Scientist: The target is a demethoxyubiquinone hydroxylase family protein from Gammaproteobacteria: MDQNKELRIMHACERGAVGVYRGHKCVARYFFRSKLNQIDSMRDHESGHATIFENLLENRNGRLCYGHQLFFWGGLFYGVFVGFMGLRAIGVSTYTIENIVDNEFNIALEKLKNDPELYSQIKKVQLEEQEHKKAGEELAGSRLMFTGLIQRFAKIGAYTAKYMASIL

The starting design is an 81-residue minibinder: NLREEVMRKASRVVDLAGDGGGDDDKVDFSDIAVAFALLIFLIAIPADDDDDDDDDDRIRQLMRRAAKLFRRIARKLARQQ

Backbone model:
């Protein structure tokens, strides 16, 4: 397994997630001010995750994904669009993305059973992403007119980001 | 004032899109262009601390108009499924 490639992908995706929450904030400050602290907390967690992966790559003489800053901007635009669909749309998007991320971390952790220090760092990140998944579920509620559309966009965005990060 | 200029340009984009009573069934290139331009201008509005609540109300009104536009585009996209 190419651990540096996996870490590059994880780093780029975390940069995208920081962008997504920053984009949500652009809208939430005007429409959902009571949720700003929750959104900022999730953004700060994703920024910390990006730093963890950056440090792991540095310690392993690995490079960052080329154009990794563009993942932030892609996330930002996506986050604003979803934010305009409403708070429940933010919840659906967050749950959908974090569910994909949680599954990807499960796959990665299975490959890392022989590297306890790396396993521990990635597990720590996974646990925080699971908290974000639960928060997204609570925001989404039971019914939303655009649920299918948001789920599709979230899946397309997450898998496109992963694919682009795998070849850059 | 850069903030005022960005807000003016965003308002102009929304004004142009608001008169577009075009084909409600399909997203076309003008919908995409308007959405992209509006996203750029709205992101460019300084997201600062600003103690000025009057500006906050003006921005909120602009954001309401933007939300209406983006939800209209989302409805078109949902129908194309």
């Amino acid at each position: 397994m190419d651990q540096n490639k996996e870490l590059r992908i994880m780093h780029a995706c975390e940069r995208g997630a920081v962008g997504v929450y920053r984009g949500h904030k652009c809208v939430a400050r005007y429409f959902f001010r009571s949720k700003l602290n929750q959104i900022d907390s999730m953004r700060d967690h994703e920024s910390g995750h990006a730093t963890i992966f950056e440090n792991l790559l540095e310690n392993r003489n690995g490079r960052l994904c080329y154009g990794h800053q563009l993942f932030f901007w892609g996330g930002l635009f996506y986050g604003v669009f979803v934010g305009f669909m409403g708070l429940r749309a933010i919840g659906v998007s967050t749950y959908t993305i974090e569910n994909i991320v949680d599954n990807e971390f499960n796959i990665a952790l299975e490959k890392l059973k022989n590297d306890p220090e790396l396993y521990s760092q990635i597990k720590k990140v996974q646990l925080e992403e699971q908290e974000h998944k639960k928060a997204g579920e609570e925001l989404a509620g039971s019914r939303l007119m655009f649920t299918g559309l948001i789920q599709r966009f979230a899946k397309i965005g997450a898998y496109t980001a992963k694919y682009m990060a795998s070849i850059l | 004032n850069l903030r005022e200029e960005v807000m003016r340009k965003a308002s102009r984009v929304v004004d142009l899109a608001g008169d577009g009573g075009g084909d409600d069934d399909k997203v076309d290139f003008s919908d995409i262009a308007v959405a992209f331009a509006l996203l750029i201008f709205l992101i460019a509005i300084p997201a600062d601390d600003d103690d000025d609540d009057d500006d906050d109300d003006r921005i909120r009104q602009l954001m309401r108009r933007a939300a209406k536009l983006f939800r209209r585009i989302a409805r078109k996209l949902a129908r194309q499924q």

Where do they meet?

Colleague: On a largely hydrophobic, helical surface. Binder helix 2 lies against target L76, F77, V80 and F84. Binder helix 4 runs from target Y30 and F31, across F81, F84 and M85, to F146, L149, R152 and F153. These structures and all the binding changes are computational predictions, not observations.

Scientist: The first round changes the binder's I to F at position 59, in helix 4, and Q to L at position 81, its last residue. What happens?

Colleague: Predicted binding is reduced. I59 rests on target Y30, while Q81 lies against target R152 and makes a hydrogen bond that a leucine side chain cannot. The variant has no reliable pose, and either substitution could be responsible.

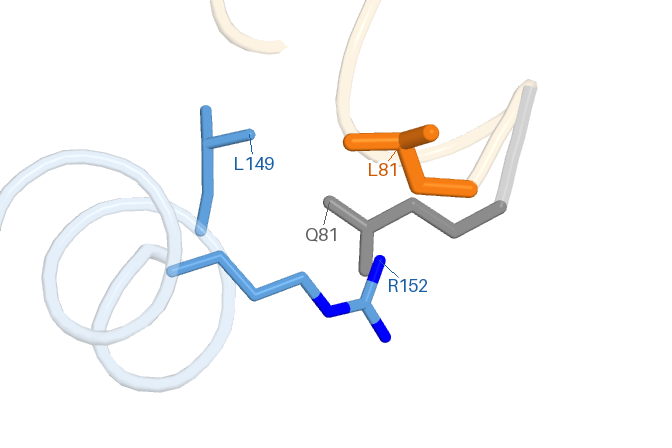
Q to L at position 81 near target L149 and R152, with the old side chain gray, the new one orange and target residues blue. The close-ups each come from a single predicted structure, whose polar contacts are dashed; some don't hold up in repeat predictions, and the text doesn't count them.

Scientist: And F to T at position 70, in helix 4?

Colleague: That is predicted to be neutral, so it is not kept. Threonine touches target F81 and F84 as phenylalanine does, while helix 2 contacts rearrange. An aromatic ring seems dispensable here.

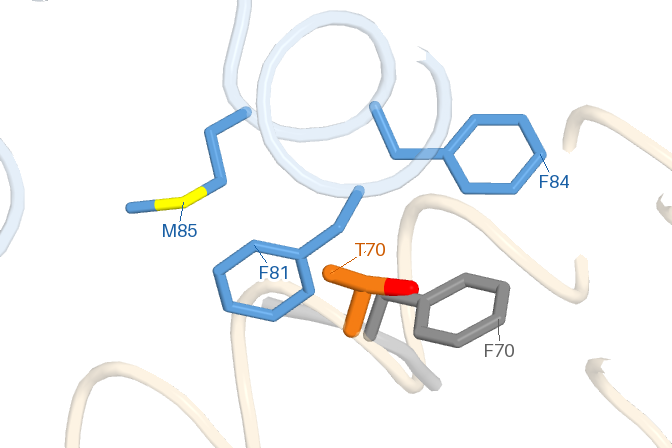
F to T at position 70, with target F81, F84 and M85.

Scientist: What about I to R at position 59 with A to G at position 67, both in helix 4?

Colleague: The pair is predicted to impair binding severely. Originally I59 meets target Y30 and A67 meets target F84; the variant cannot be placed with confidence. Arginine adds charge at a nonpolar contact and glycine tends to destabilize helices, so either might contribute.

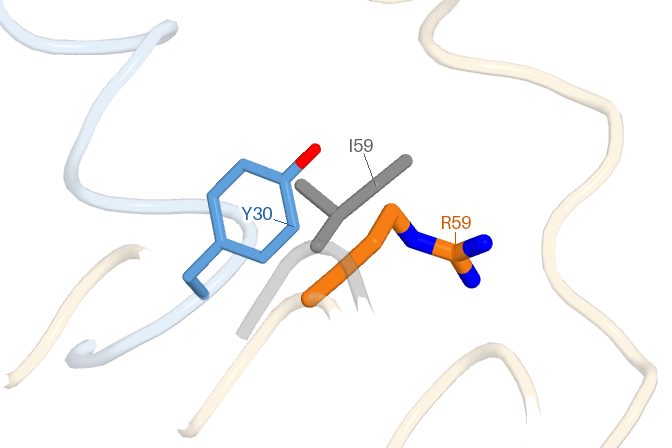
I to R at position 59, with target Y30.

Scientist: Along helix 4, suppose we change R to E at position 64, A to I at 67, R to Q at 71 and L to Y at 77?

Colleague: Predicted binding is greatly reduced. The original residues reach target F31, F84, M85, L149 and F153, so much of the interface changes at once. Without a dependable pose, no single substitution can be blamed.

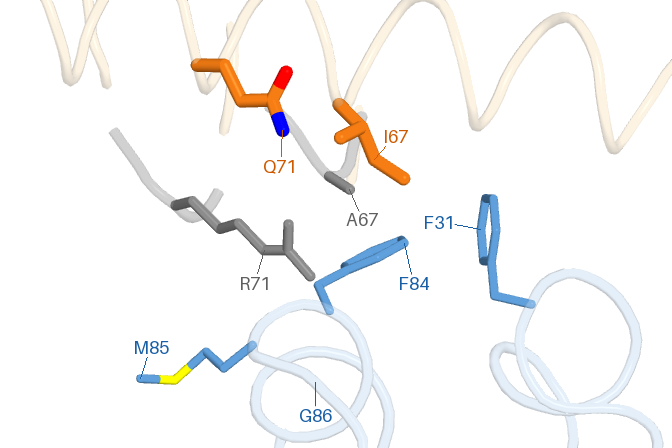
A to I at position 67 and R to Q at 71, with target F31, F84, M85 and G86.

Scientist: How about F to L at position 36, in helix 2, with F to R at position 70?

Colleague: This is predicted to be strongly deleterious. F36 lies on target F77, and F70 on target F81 and F84. Burying a charge among those rings is a plausible cost, but the new arrangement is uncertain and position 36 may matter too.

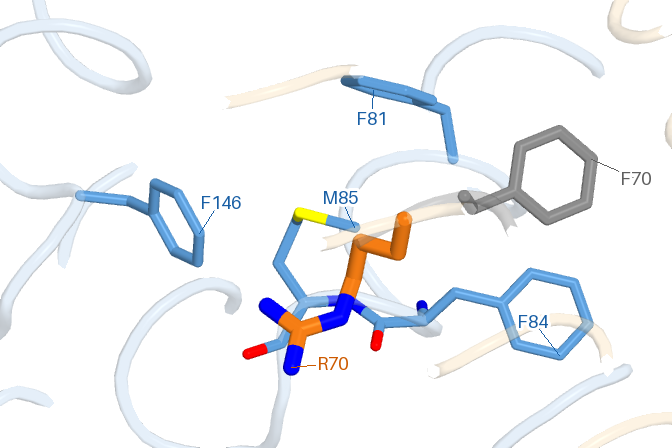
F to R at position 70, overlaid on the earlier design's pose, with target F81, F84, M85 and F146.

Scientist: And R to I at position 71 alone?

Colleague: It is predicted to impair binding. R71 lies against target M85 and hydrogen-bonds to the backbone of target F84. Isoleucine's side chain cannot make that bond, which may explain the loss, though its placement is unresolved.

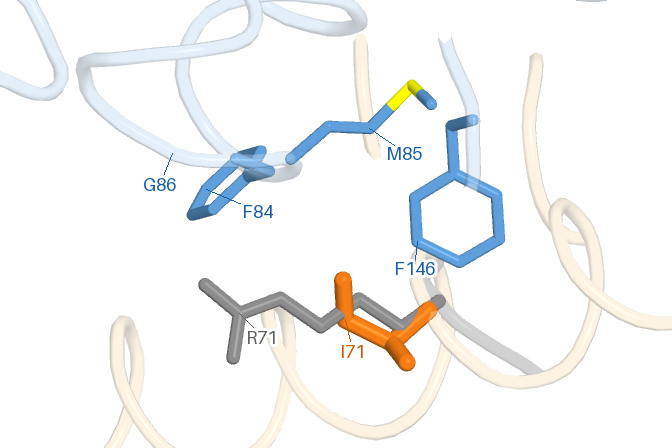
R to I at position 71, with target F84, M85, G86 and F146.

Scientist: What does M to I at position 63, in helix 4, do?

Colleague: Predicted binding is sharply reduced. M63 nestles among target V27, Y30, F31 and F84, and no trustworthy pose emerges with isoleucine. Both are hydrophobic, so shape probably matters: flexible methionine may fit where a shorter, branched side chain cannot.

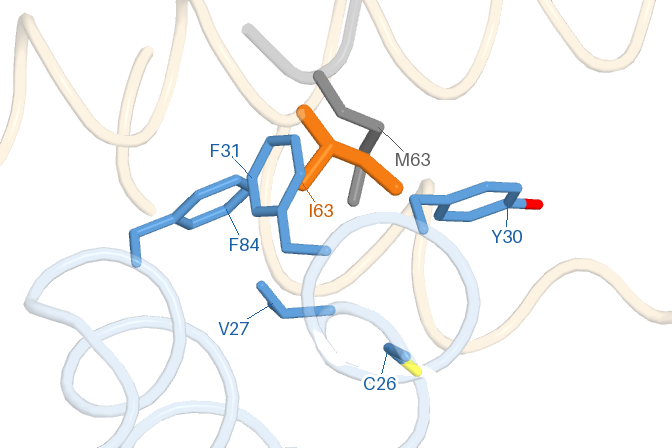
M to I at position 63, overlaid on the earlier design's pose, with target V27, Y30, F31 and F84.

Scientist: What about D to E at loop position 48, with Q to W at position 81?

Colleague: Predicted binding is essentially unchanged, and the starting sequence remains the working design. Neither residue at 48 steadily engages the target. Tryptophan gives up the hydrogen bond to target R152 but rests against both R152 and L149, possibly an even trade.

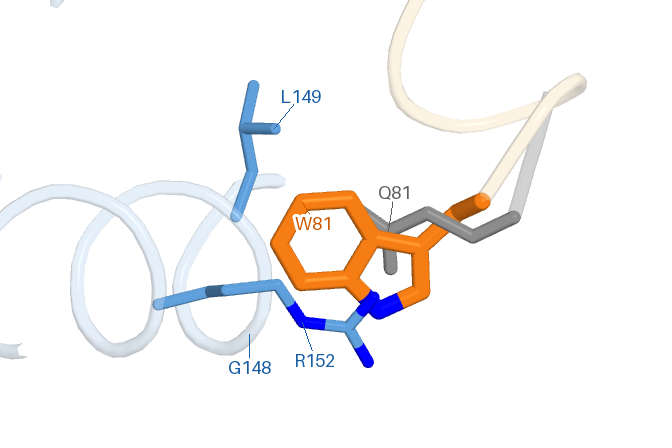
Q to W at position 81, with target G148, L149 and R152.

Scientist: And A to R at position 67?

Colleague: This substitution is predicted to be beneficial and enters the working design. Alanine touches only target F84, whereas arginine also reaches F31. Binder R75 gains contact with target M85's neighbor in space, M145. Arginine's long nonpolar stem probably helps by covering more aromatic surface.

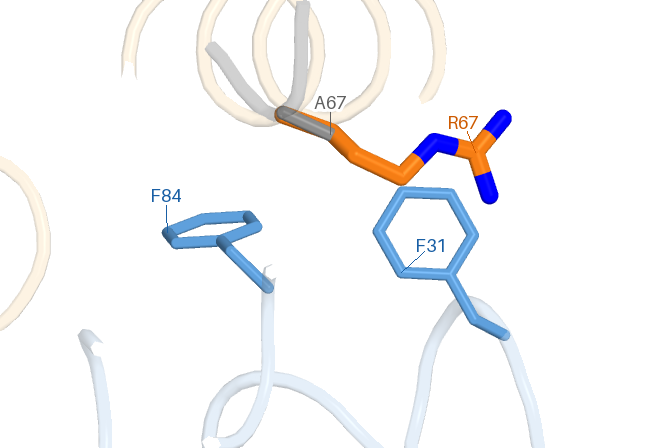
A to R at position 67, with target F31 and F84.

Scientist: From there, what about A to Y at position 66, R to E at 67, F to H at 70 and Q to E at 81?

Colleague: Together they are predicted to be highly deleterious. Binder A66, R67 and F70 all meet target F84, and Q81 bonds to target R152. Added bulk and polarity around F84 may be responsible, but there is no reliable structure to say.

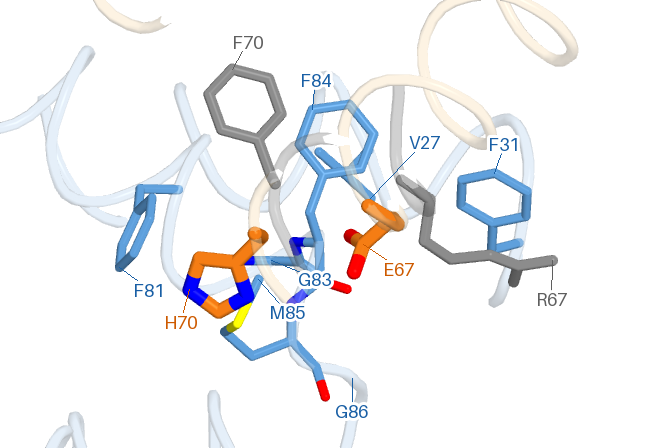
F to H at position 70 and R to E at 67, overlaid on the earlier design's pose, with target F31, F81, F84 and M85.

Scientist: And F to A at position 70 by itself?

Colleague: Predicted binding is reduced. Alanine still touches target F81 and F84, but binder L42 loses target F84 and binder I43 loses target F77. Since threonine is tolerated in the starting design, alanine may simply be too small to support the surrounding packing.

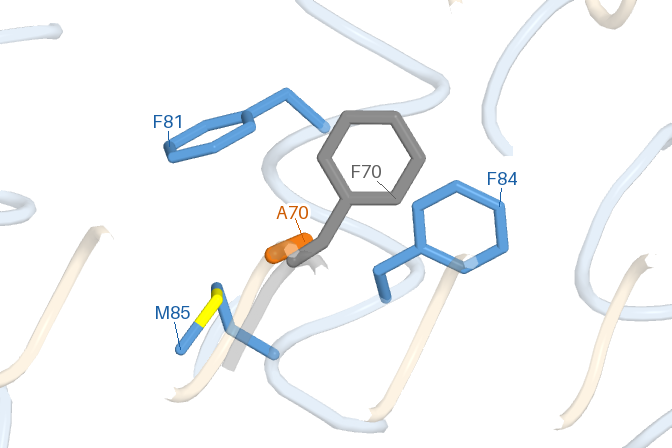
F to A at position 70, with target F81, F84 and M85.

Scientist: What about F to Y at position 70 with L to V at position 77?

Colleague: The combination is predicted to impair binding. Tyrosine retains target F81 and F84, but the shorter valine only grazes target L149 and F153, which leucine covers. Binder R71 also loses its bond to the target F84 backbone. Either substitution could carry the cost.

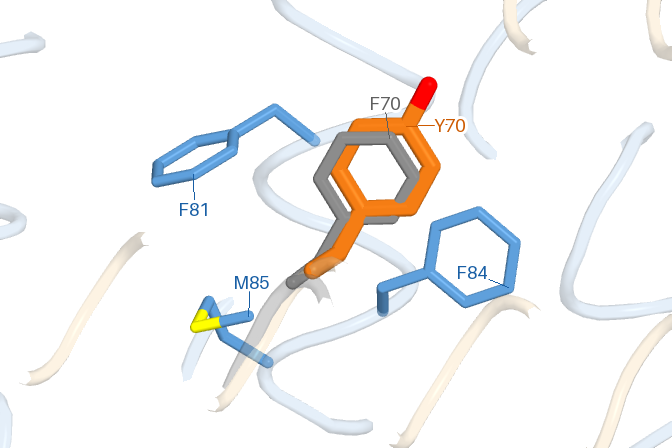
F to Y at position 70, with target F81, F84 and M85.

Scientist: And R to F at position 71?

Colleague: Predicted binding is greatly reduced. In the working design, R71 hydrogen-bonds to the backbones of target F84 and M85. Phenylalanine, like isoleucine, cannot do so and yields no dependable pose. This suggests the position needs a hydrogen-bond donor.

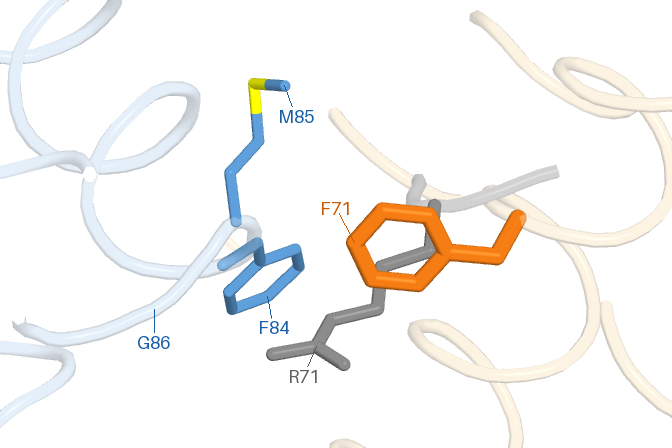
R to F at position 71, with target F84, M85 and G86.

Scientist: What happens with P to L at position 46, in helix 2?

Colleague: It is predicted to improve binding and is carried forward. Proline only brushes target R29, while leucine settles against target C26 and Y30. Nearby, binder A47 and D50 gain backbone hydrogen bonds with target R22 and R29 respectively, and binder D49 forms a salt bridge with R22. Binder R64 loses target F31, and R71 its bond to target F84. Better packing and release from proline's backbone constraint may outweigh those losses.

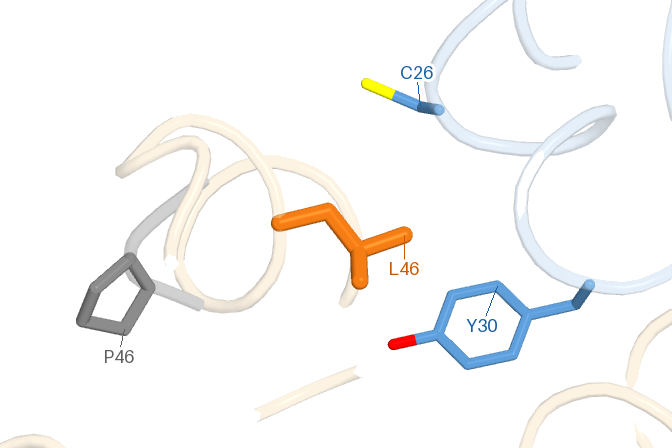
P to L at position 46, the old binder overlaid on the new pose, with target C26 and Y30.

Scientist: How about D to A at loop position 49 with R to Q at position 67?

Colleague: This round is predicted to be neutral, so the working design stays. Alanine forfeits salt bridges with target R22 and K25, and binder A47 loses its bond to R22. Glutamine keeps target F31 and F84 and bonds to the F84 backbone, as binder R71 does again. Gains and losses may cancel.

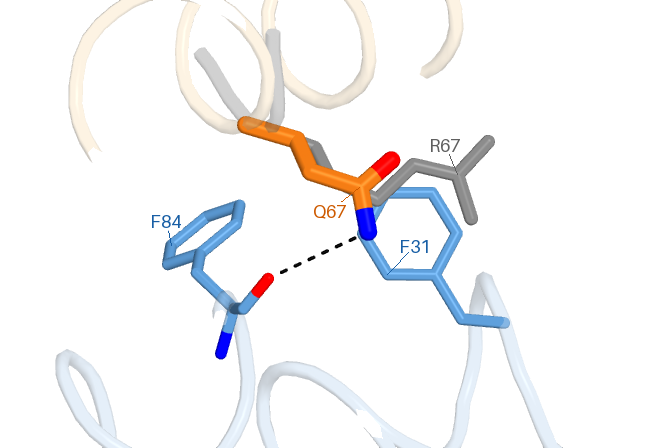
R to Q at position 67, with target F31 and F84.

Scientist: And F to L at position 70 with R to Q at position 71?

Colleague: Predicted binding is improved, and both join the working design. Leucine keeps target F84 but not F81. Glutamine stays against target M85 and F146, with the hydrogen bond moving from the M85 backbone to that of F84. Binder L39 gains target F84, while I40 loses target F77. This fits the need for a donor at 71, though neither substitution can take the credit alone.

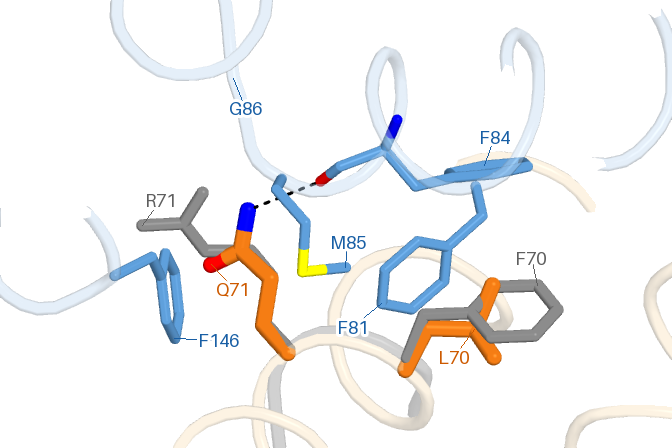
R to Q at position 71 and F to L at 70, with target F81, F84, M85 and F146.

Scientist: What about S to T at position 30 in helix 2, D to A at 49, and, in helix 3, D to V at 54 and D to R at 55?

Colleague: The set is predicted to be beneficial and is kept. V54 trades salt bridges with target R29 and R33 for packing against R29 and Y30. A49 gives up a salt bridge with target K25 and makes a backbone hydrogen bond with R29. Binder D51 gains a salt bridge with R29, while I43 loses target L76. Binder positions 30 and 55 have no steady contact before or after. A closer fit around target R29 and Y30 may explain the gain, but no substitution is isolated.

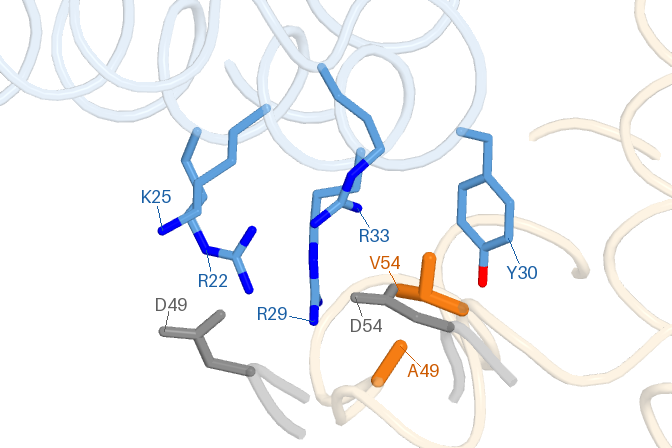
D to V at position 54 and D to A at 49, with target R22, K25, R29, Y30 and R33.

Scientist: Which design is best overall?

Colleague: This last working design, with predicted binding greatly improved over the start: NLREEVMRKASRVVDLAGDGGGDDDKVDFTDIAVAFALLIFLIAILADADDDDVRDDRIRQLMRRARKLLQRIARKLARQQ

It carries the new residues T30, L46, A49, V54, R55, R67, L70 and Q71, and its interface is modelled with confidence.

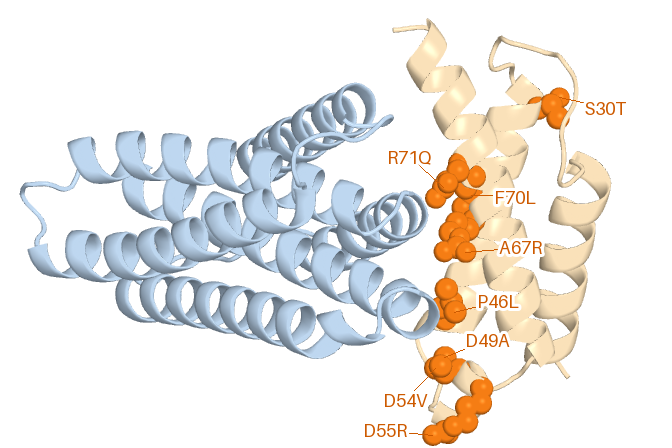
The final complex, target pale blue and binder pale orange, with side chains that differ from the start as orange spheres.

Scientist: So what does this target want from a binder?

Colleague: The predictions favor well-fitted hydrophobic coverage of target Y30, F31 and F84. On the binder, that means methionine at 63, a long side chain such as arginine or perhaps glutamine at 67, and an uncharged residue larger than alanine at 70, which need not be aromatic. At 71 they favor a donor that reaches the target backbone at F84 or M85.

Nonpolar binder residues at 36, 39 and 43 cover target F77, I59 meets target Y30, and L77 reaches target L149. The favored design extends this interface with leucine at 46 and valine at 54, plus nearby polar contacts to target R22 and R29.

The predictions argue against isoleucine at 63, alanine at 70 and purely hydrophobic residues at 71. Charge at 59 or 70, glycine or glutamate at 67, bulk at 66 and a shorter side chain at 77 also look risky, though that evidence comes only from combined substitutions.